Researcher: The target is bacterial peptide deformylase.

Target sequence: MKILRRRQFGNPVLRQKTTRLSSARIQSGEIQDLIADMRNTLERRQYGVGLAAPQIGKSLALSVIGIKPTPTRPELQRQNLVIINPEITKLYGKKDNMWEGCVSGAEMYAQVPRHKKVRLKWQDENAKTHEKNFAGFMAHVIQHEVDHLDGILFVDRVEDTKTYMTFSEYKKMTRTKKA

Starting minibinder: MTVRELLKKADEDGENEEEIFQEAFRLLIAQLEAEKRLVQENKGNDPDGILDDVEQVTEMLIYIAKRAESLEQIREAFGLVDMLMFALMMRSNS

A model of the two together, with the target as the first chain:
């Protein structure tokens, strides 16, 4: 129904501690409608893989993940996940520096160290509790999304601040191969 | 097989490098061209305003991939595709 607009860095909602949702509230019409709107907003995006409630102005411990294959990443399986009241119970596997950016953040990119594997405990849209291990791309997305619910942005996780660059400089990395 | 699977096979086996190169070359270019078409088809629905950037990156990567003359150069081009597409996906995510 409504097109949900993302809030930009500096908006205080992105820094607030989110409110956890009771099982009864999860199943309410209010939250079910919000989940549907967030899923629809994410599905309409060509390249987006996640959306956290603070990004749309709601300080709730709620995020949606929607992964779909692309022509250059055809091996990705389509996955839709609603994550409510999440808790990362274990961070493990090798930490790798991965390039991250943010639509809310003036087109800036930087290297962020993330773990290859996580164990996540969460509630789904039916208030059912799950606890599972995730690896690879999904583990990376989960760490990013859970940070949002704690008021943590990717810029907070950058260890080498000299890796900050604008998108115009970031895309020049294709030219280092003698374009 | 995908480009990622072909490159993994080459790392494990080390044989048939020319055959693997020809297939990986064909697939990588086909995948990049398909990505470009998908972006062009969806430009009217770009609420995050990133599809022009994706198109430019994809066009540059096609140029690089078409100039590849070895499996090592395909591996390098694919690494750039993987890195840049990952960052663009995460950009929309946050």
């Amino acid at each position: 129904m409504k097109i949900l607009r993302r809030r930009q860095f500096g908006n205080p909602v992105l820094r607030q501690k989110t409110t956890r949702l009771s099982s009864a509230r999860i199943q309410s019409g209010e939250i079910q409608d919000l989940i549907a709107d967030m899923r629809n907003t994410l599905e309409r995006r060509q390249y987006g893989v996640g959306l956290a409630a603070p990004q749309i102005g709601k300080s709730l411990a709620l995020s949606v993940i929607g992964i779909k294959p692309t022509p250059t990443r055809p091996e990705l399986q389509r996955q839709n996940l609603v994550i409510i009241n999440p808790e990362i119970t274990k961070l493990y596997g090798k930490k790798d520096n991965m390039w991250e950016g943010c639509v809310s953040g003036a087109e800036m990119y930087a290297q962020v160290p993330r773990h290859k594997k996580v164990r996540l405990k969460w509630q789904d849209e039916n208030a059912k509790t799950h606890e599972k291990n995730f690896a690879g791309f999904m583990a990376h997305v989960i760490q990013h999304e859970v940070d949002h619910l704690d008021g943590i942005l990717f810029v907070d996780r950058v260890e080498d601040t000299k890796t900050y660059m604008t998108f115009s400089e970031y895309k020049k990395m294709t030219r280092t191969k003698k374009a | 097989m995908t480009v990622r699977e072909l490159l993994k096979k080459a790392d494990e086996d080390g044989e048939n490098e020319e055959e693997i190169f020809q297939e990986a070359f064909r697939l990588l270019i086909a995948q990049l061209e398909a990505e470009k078409r998908l972006v062009q088809e969806n430009k009217g629905n770009d609420p995050d305003g990133i599809l022009d950037d994706v198109e430019q990156v994809t066009e540059m990567l096609i140029y690089i991939a078409k100039r590849a003359e070895s499996l090592e150069q395909i591996r390098e081009a694919f690494g750039l595709v993987d890195m840049l597409m990952f960052a663009l996906m995460m950009r929309s995510n946050s």

Modeller: The structures and binding effects here are a prediction model's estimates, presumably sensible but not measured.

Researcher: How does P47D/E76Q compare with the starting design?

Modeller: The binder's loop residue P47 rests against target R45, and E76 in helix 4 forms a salt bridge with target K177. The mutant ranks worse and is dropped. It has no reliable predicted pose, so losing either the proline's rigidity or the charge pair could be responsible.

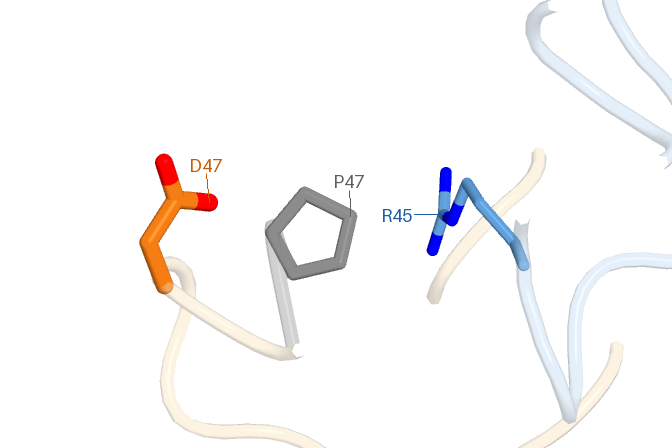
P47D is shown near target R45, with the old side chain gray, the new one orange and the target blue. Throughout, dashed lines are the polar contacts of just the one model drawn; some don't hold up in repeat predictions, and the text doesn't count them.

Researcher: What about E35T/D53Y?

Modeller: E35 in helix 2 hydrogen-bonds to target Y47 and T72 and touches P71. D53 in helix 3 lies against target F167, near the like-charged E107. This pair underperforms badly in silico, with no trustworthy pose. Threonine may be too short for glutamate's bonds, though the bulky tyrosine could also contribute.

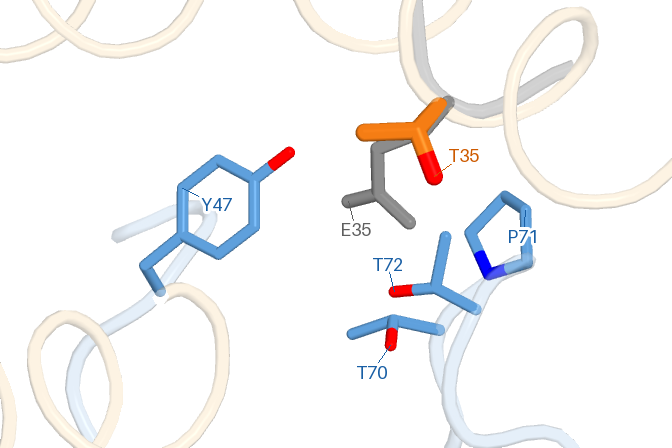
E35T is overlaid on the earlier pose beside target Y47, T70, P71 and T72.

Researcher: And D48I/A87R?

Modeller: Loop residue D48 pairs with target R45 and touches V103, while A87 in helix 4 sits against target Y109 and Y170. Predicted affinity decreases sharply, and the binder cannot be placed with confidence. Removing a salt bridge and pushing a long, charged side chain among aromatic rings are both plausible costs.

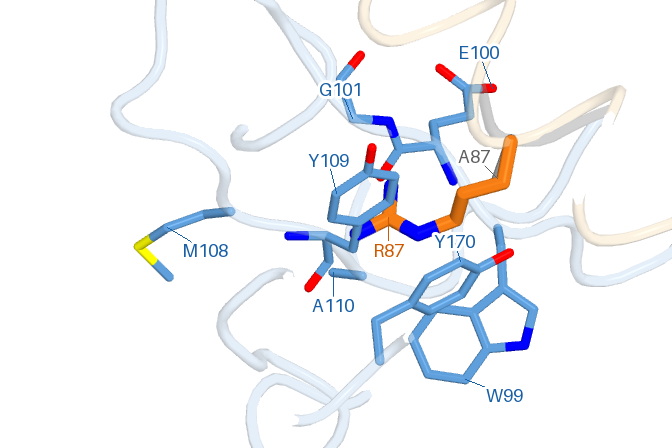
A87R is overlaid on the earlier pose near target W99, Y109 and Y170.

Researcher: What does M60D do?

Modeller: M60 in helix 3 contacts target T174 and R175. The mutant ranks far better and becomes the best design so far. Aspartate forms a salt bridge with target K178 and a hydrogen bond with T174, so an acid probably suits this basic helix. Elsewhere, binder E35 gains a bond to target T70, while binder Q56 loses its bond to target K171.

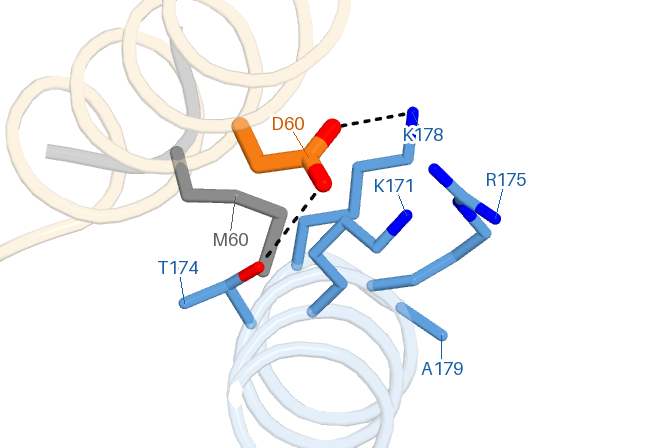
M60D is shown with target K171, T174, R175 and K178.

Researcher: With M60D carried forward, how does Q56H fare?

Modeller: Q56 in helix 3 now only grazes target R175. The edit is predicted to be tolerated, without a gain, and is not kept. Histidine finds no lasting partner, which suggests there is little to lose here.

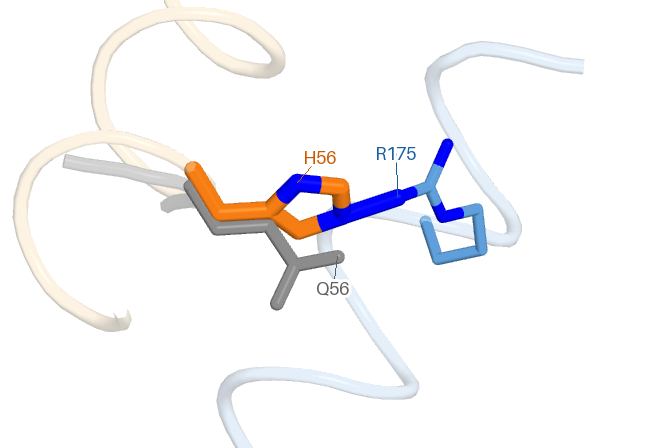
Q56H is shown beside target R175.

Researcher: What happens with E35D/A87L?

Modeller: Binder E35 bonds to target Y47, T70 and T72, and binder A87 touches target Y109. The mutant ranks far worse and lacks a dependable pose. Aspartate keeps the charge but is one carbon shorter, so reach may matter, although leucine's effect cannot be separated out.

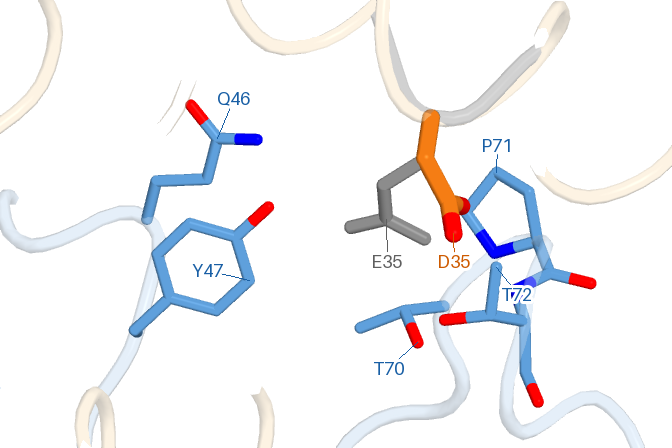
E35D is overlaid on the earlier pose near target Y47, T70 and T72.

Researcher: How about A87M/L88M?

Modeller: These helix 4 neighbours touch target Y109 and Y47, respectively. The mutant outperforms the best design so far in silico and takes its place. M87 reaches target W99, Y109, F167 and Y170, while M88 keeps target Y47 and adds F167. Flexible, nonpolar methionines probably mould to these rings, though neither edit can be credited alone. Binder D60 loses its hydrogen bond to target T174.

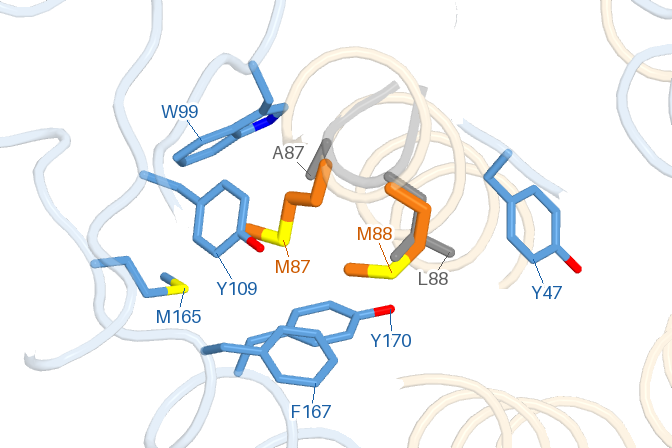
A87M/L88M is shown among target Y47, W99, Y109, F167 and Y170.

Researcher: Keeping both methionines, what does A34V/N93Q give?

Modeller: A34 in helix 2 meets target P71, and N93 in the tail brushes target L51, Q55 and H148. Predicted affinity decreases. Q93 bonds to target R45, but V34 holds no steady contact, and binder E35 loses bonds to target T70 and T72, as does binder N42 to target Q46. Loosening helix 2 may outweigh the tail's new bond.

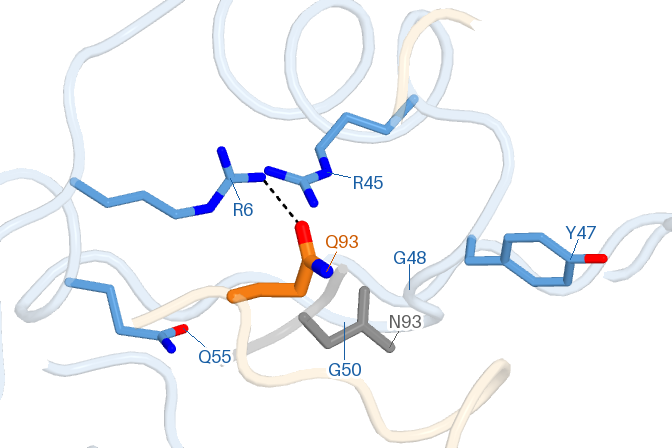
N93Q is shown near target R45, G48 and Q55, with the old binder overlaid on the new pose.

Researcher: And E35Y/L51Q?

Modeller: E35 holds its hydrogen bonds to target Y47, T70 and T72, while L51 in helix 3 lies against target Q46 and Y47. The pair is predicted to be damaging. Y35 only skims target Y47, P71 and T72. Q51 bonds to target Q46, but binder N42 stops doing so. The rigid ring seems unable to reproduce glutamate's network, and losing leucine's packing may add to the cost.

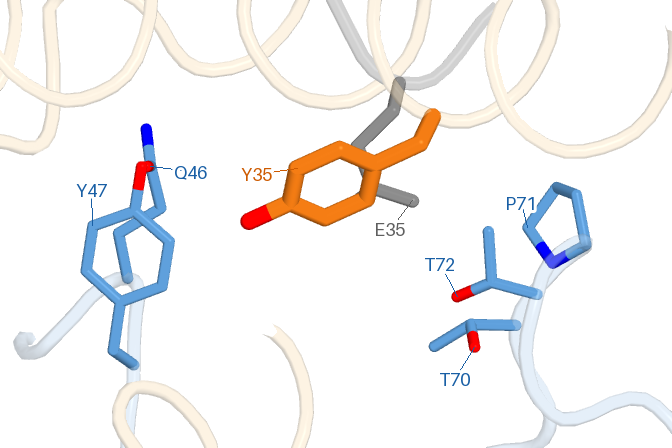
E35Y is shown with target Y47, T70, P71 and T72.

Researcher: What is the prediction for V39I/L61Q?

Modeller: V39 in helix 2 contacts target Y47, and L61 in helix 3 lightly touches target Y170 and T174. The mutant ranks far worse, with no credible pose to explain why. Isoleucine might crowd Y47, or glutamine might disturb the binder's own hydrophobic packing.

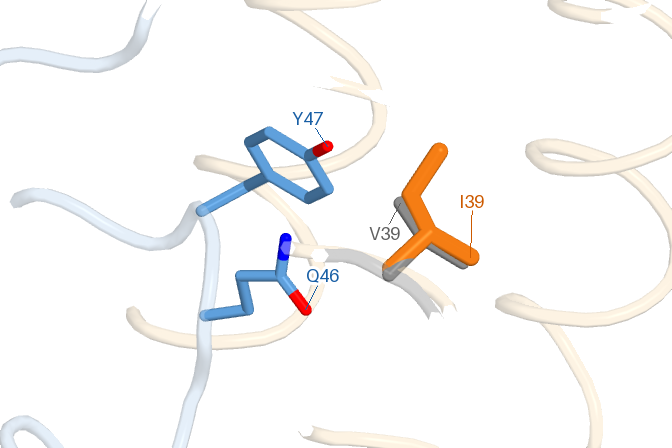
V39I is overlaid on the earlier pose beside target Q46 and Y47.

Researcher: What about Q56E?

Modeller: Binder Q56 makes only glancing contact with target R175. Predicted affinity is essentially unchanged, so glutamine stays. E56 does form salt bridges with target K171 and R175, and binder D60 regains its bond to target T174. Perhaps these charge pairs only repay the cost of shedding water.

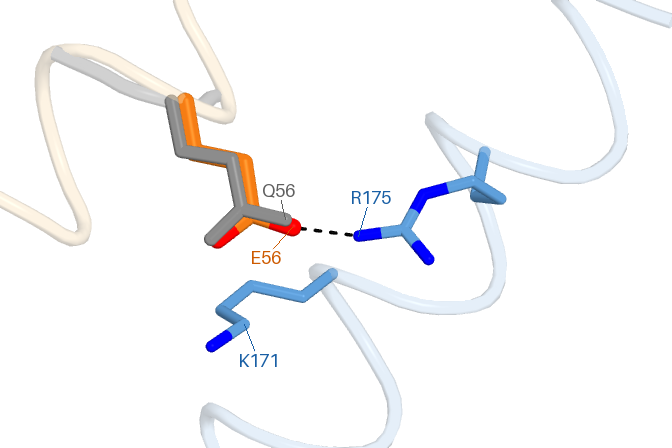
Q56E is shown with target K171 and R175.

Researcher: How does F86I do?

Modeller: F86 in helix 4 nestles against target R73, M98 and F137. The mutant ranks about the same and is set aside. Isoleucine contacts target M98 and W99, and binder D82 gains a salt bridge with target R73. One set of contacts apparently substitutes for another.

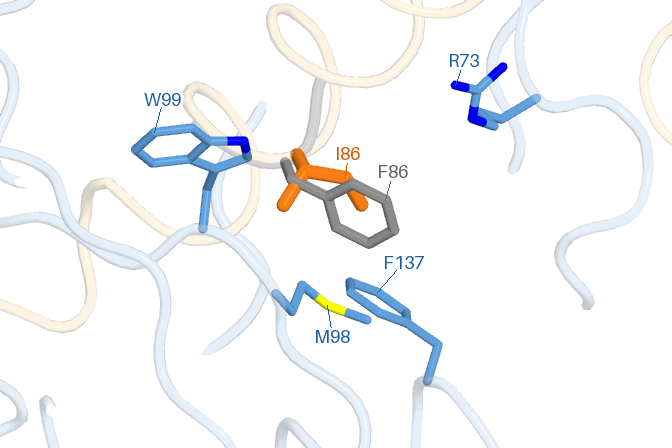
F86I is shown among target R73, M98, W99 and F137.

Researcher: And E35S?

Modeller: Binder E35 bonds to target Y47, T70 and T72, including the T72 backbone. Predicted affinity decreases steeply. Serine manages only a bond to the backbone of target P71, and binder Q31 loses contact with target P71 and T72. This single edit isolates position 35 and suggests that glutamate's reach and carboxylate together secure these target loops.

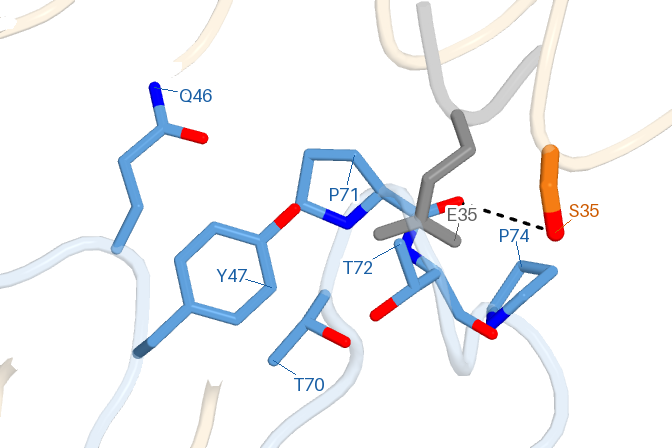
E35S is shown near target Y47, T70, P71 and T72.

Researcher: What comes of R67E/S92D?

Modeller: R67 in helix 3 bonds to the backbone of target K178 and A179, and the backbone of tail residue S92 bonds to target Q55. The mutant performs about equally in silico and is not adopted. E67 has no stable partner, whereas D92 bonds to target Q55, H144 and H148 and makes backbone bonds with G101 and V103. A loss and a gain may cancel.

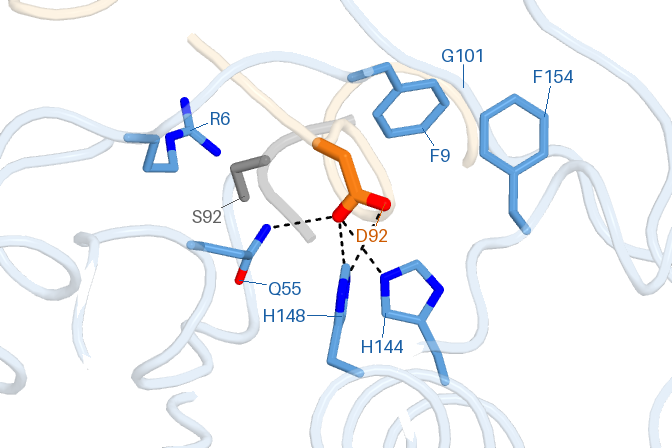
S92D is shown with target Q55, G101, H144 and H148.

Researcher: How does V57P/S94I compare?

Modeller: V57 in helix 3 touches target Y170, K171 and T174, and the terminal S94 touches target F9. The ranking hardly moves, so neither edit is kept. Proline retains valine's partners, which may explain why a usual helix breaker is accommodated. I94 only brushes target R6, R7 and Q55.

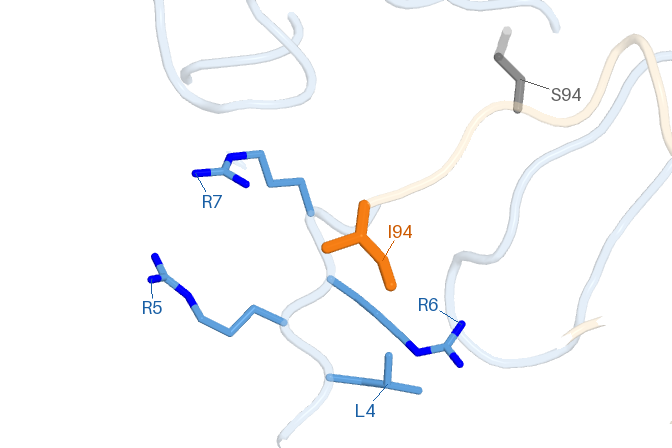
S94I is shown near target R6 and R7, with the old binder overlaid on the new pose.

Researcher: What about L38S/D48W?

Modeller: L38 in helix 2 rests on target Q46 and P71, while binder D48 forms salt bridges with target R6 and R45. The pair is predicted to be tolerated, leaving the best design so far in place. S38 bonds to target Q46, and W48 lies against both arginines. An aromatic face next to positive charges may stand in for the salt bridges.

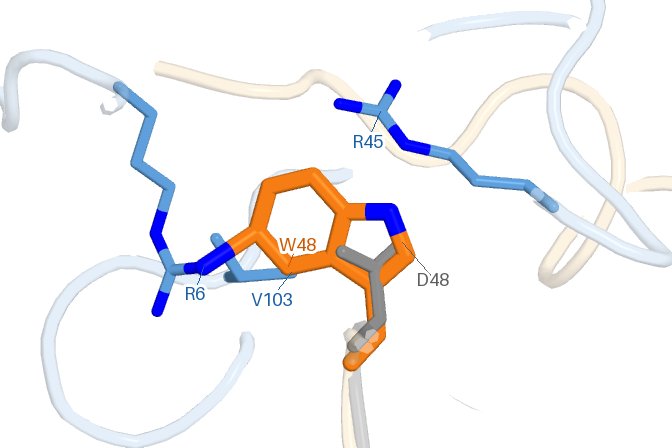
D48W is shown with target R6, R45 and V103.

Researcher: And L38T?

Modeller: Binder L38 again starts against target Q46 and P71. Predicted affinity holds roughly level, and leucine stays. Threonine keeps the P71 contact and bonds to Q46, apparently an even exchange of packing for polar contact.

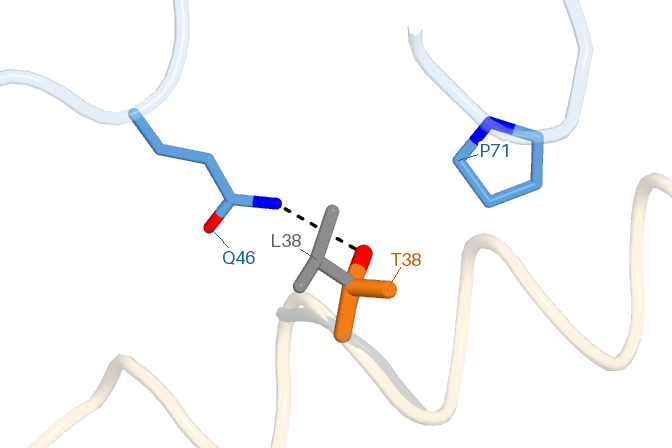
L38T is shown beside target Q46 and P71.

Researcher: What does L80V do?

Modeller: L80 in helix 4 contacts target M173 and K177, and its backbone bonds to target Y170. The mutant underperforms in silico. Valine keeps those partners, so the local contacts do not explain the result. Binder I64 loses contact with target T174, and binder N45 and P47 lose packing against target R44, possibly reflecting a small shift of the whole binder.

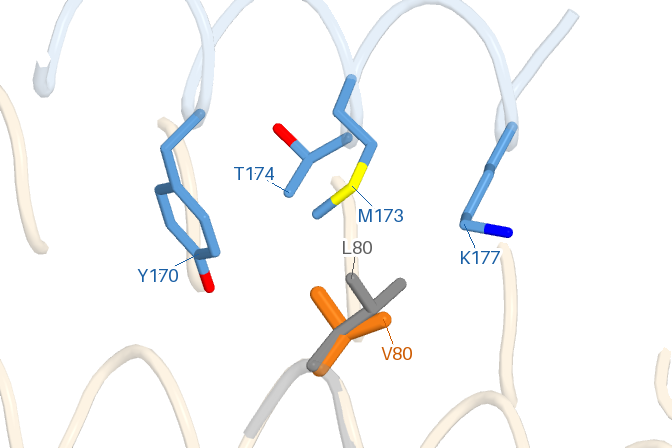
L80V is shown with target Y170, M173, T174 and K177.

Researcher: Which design is best overall?

Modeller: The one carrying M60D/A87M/L88M, which ranks far better than the start and has a confidently predicted interface.

Final sequence: MTVRELLKKADEDGENEEEIFQEAFRLLIAQLEAEKRLVQENKGNDPDGILDDVEQVTEDLIYIAKRAESLEQIREAFGLVDMLMFMMMMRSNS

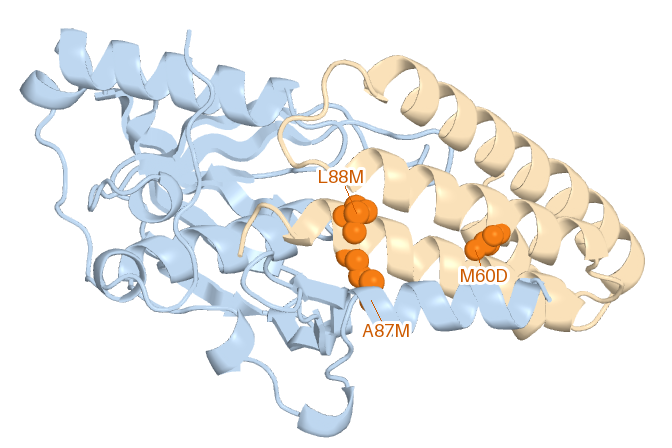
The whole final complex is shown with the target pale blue, the binder pale orange and the M60D/A87M/L88M side chains as orange spheres.

Researcher: What does this target want from a binder?

Modeller: The predictions favor glutamate at binder position 35, reaching target Y47, T70 and T72, and aspartate at 60, facing target K178. They also favor flexible, nonpolar side chains at 87 and 88, with paired methionines fitting against target Y47, W99, Y109, F167 and Y170. Leucine is preferred to valine at 80.

Binder positions 38, 56 and 86 accept some variation, and extra salt bridges from 56 bring no predicted gain. Avoid replacing E35, since every mutant lacking it ranks worse. P47D/E76Q, D48I/A87R, A34V/N93Q and V39I/L61Q are also disfavored, although the predictions do not say which member of each pair is responsible.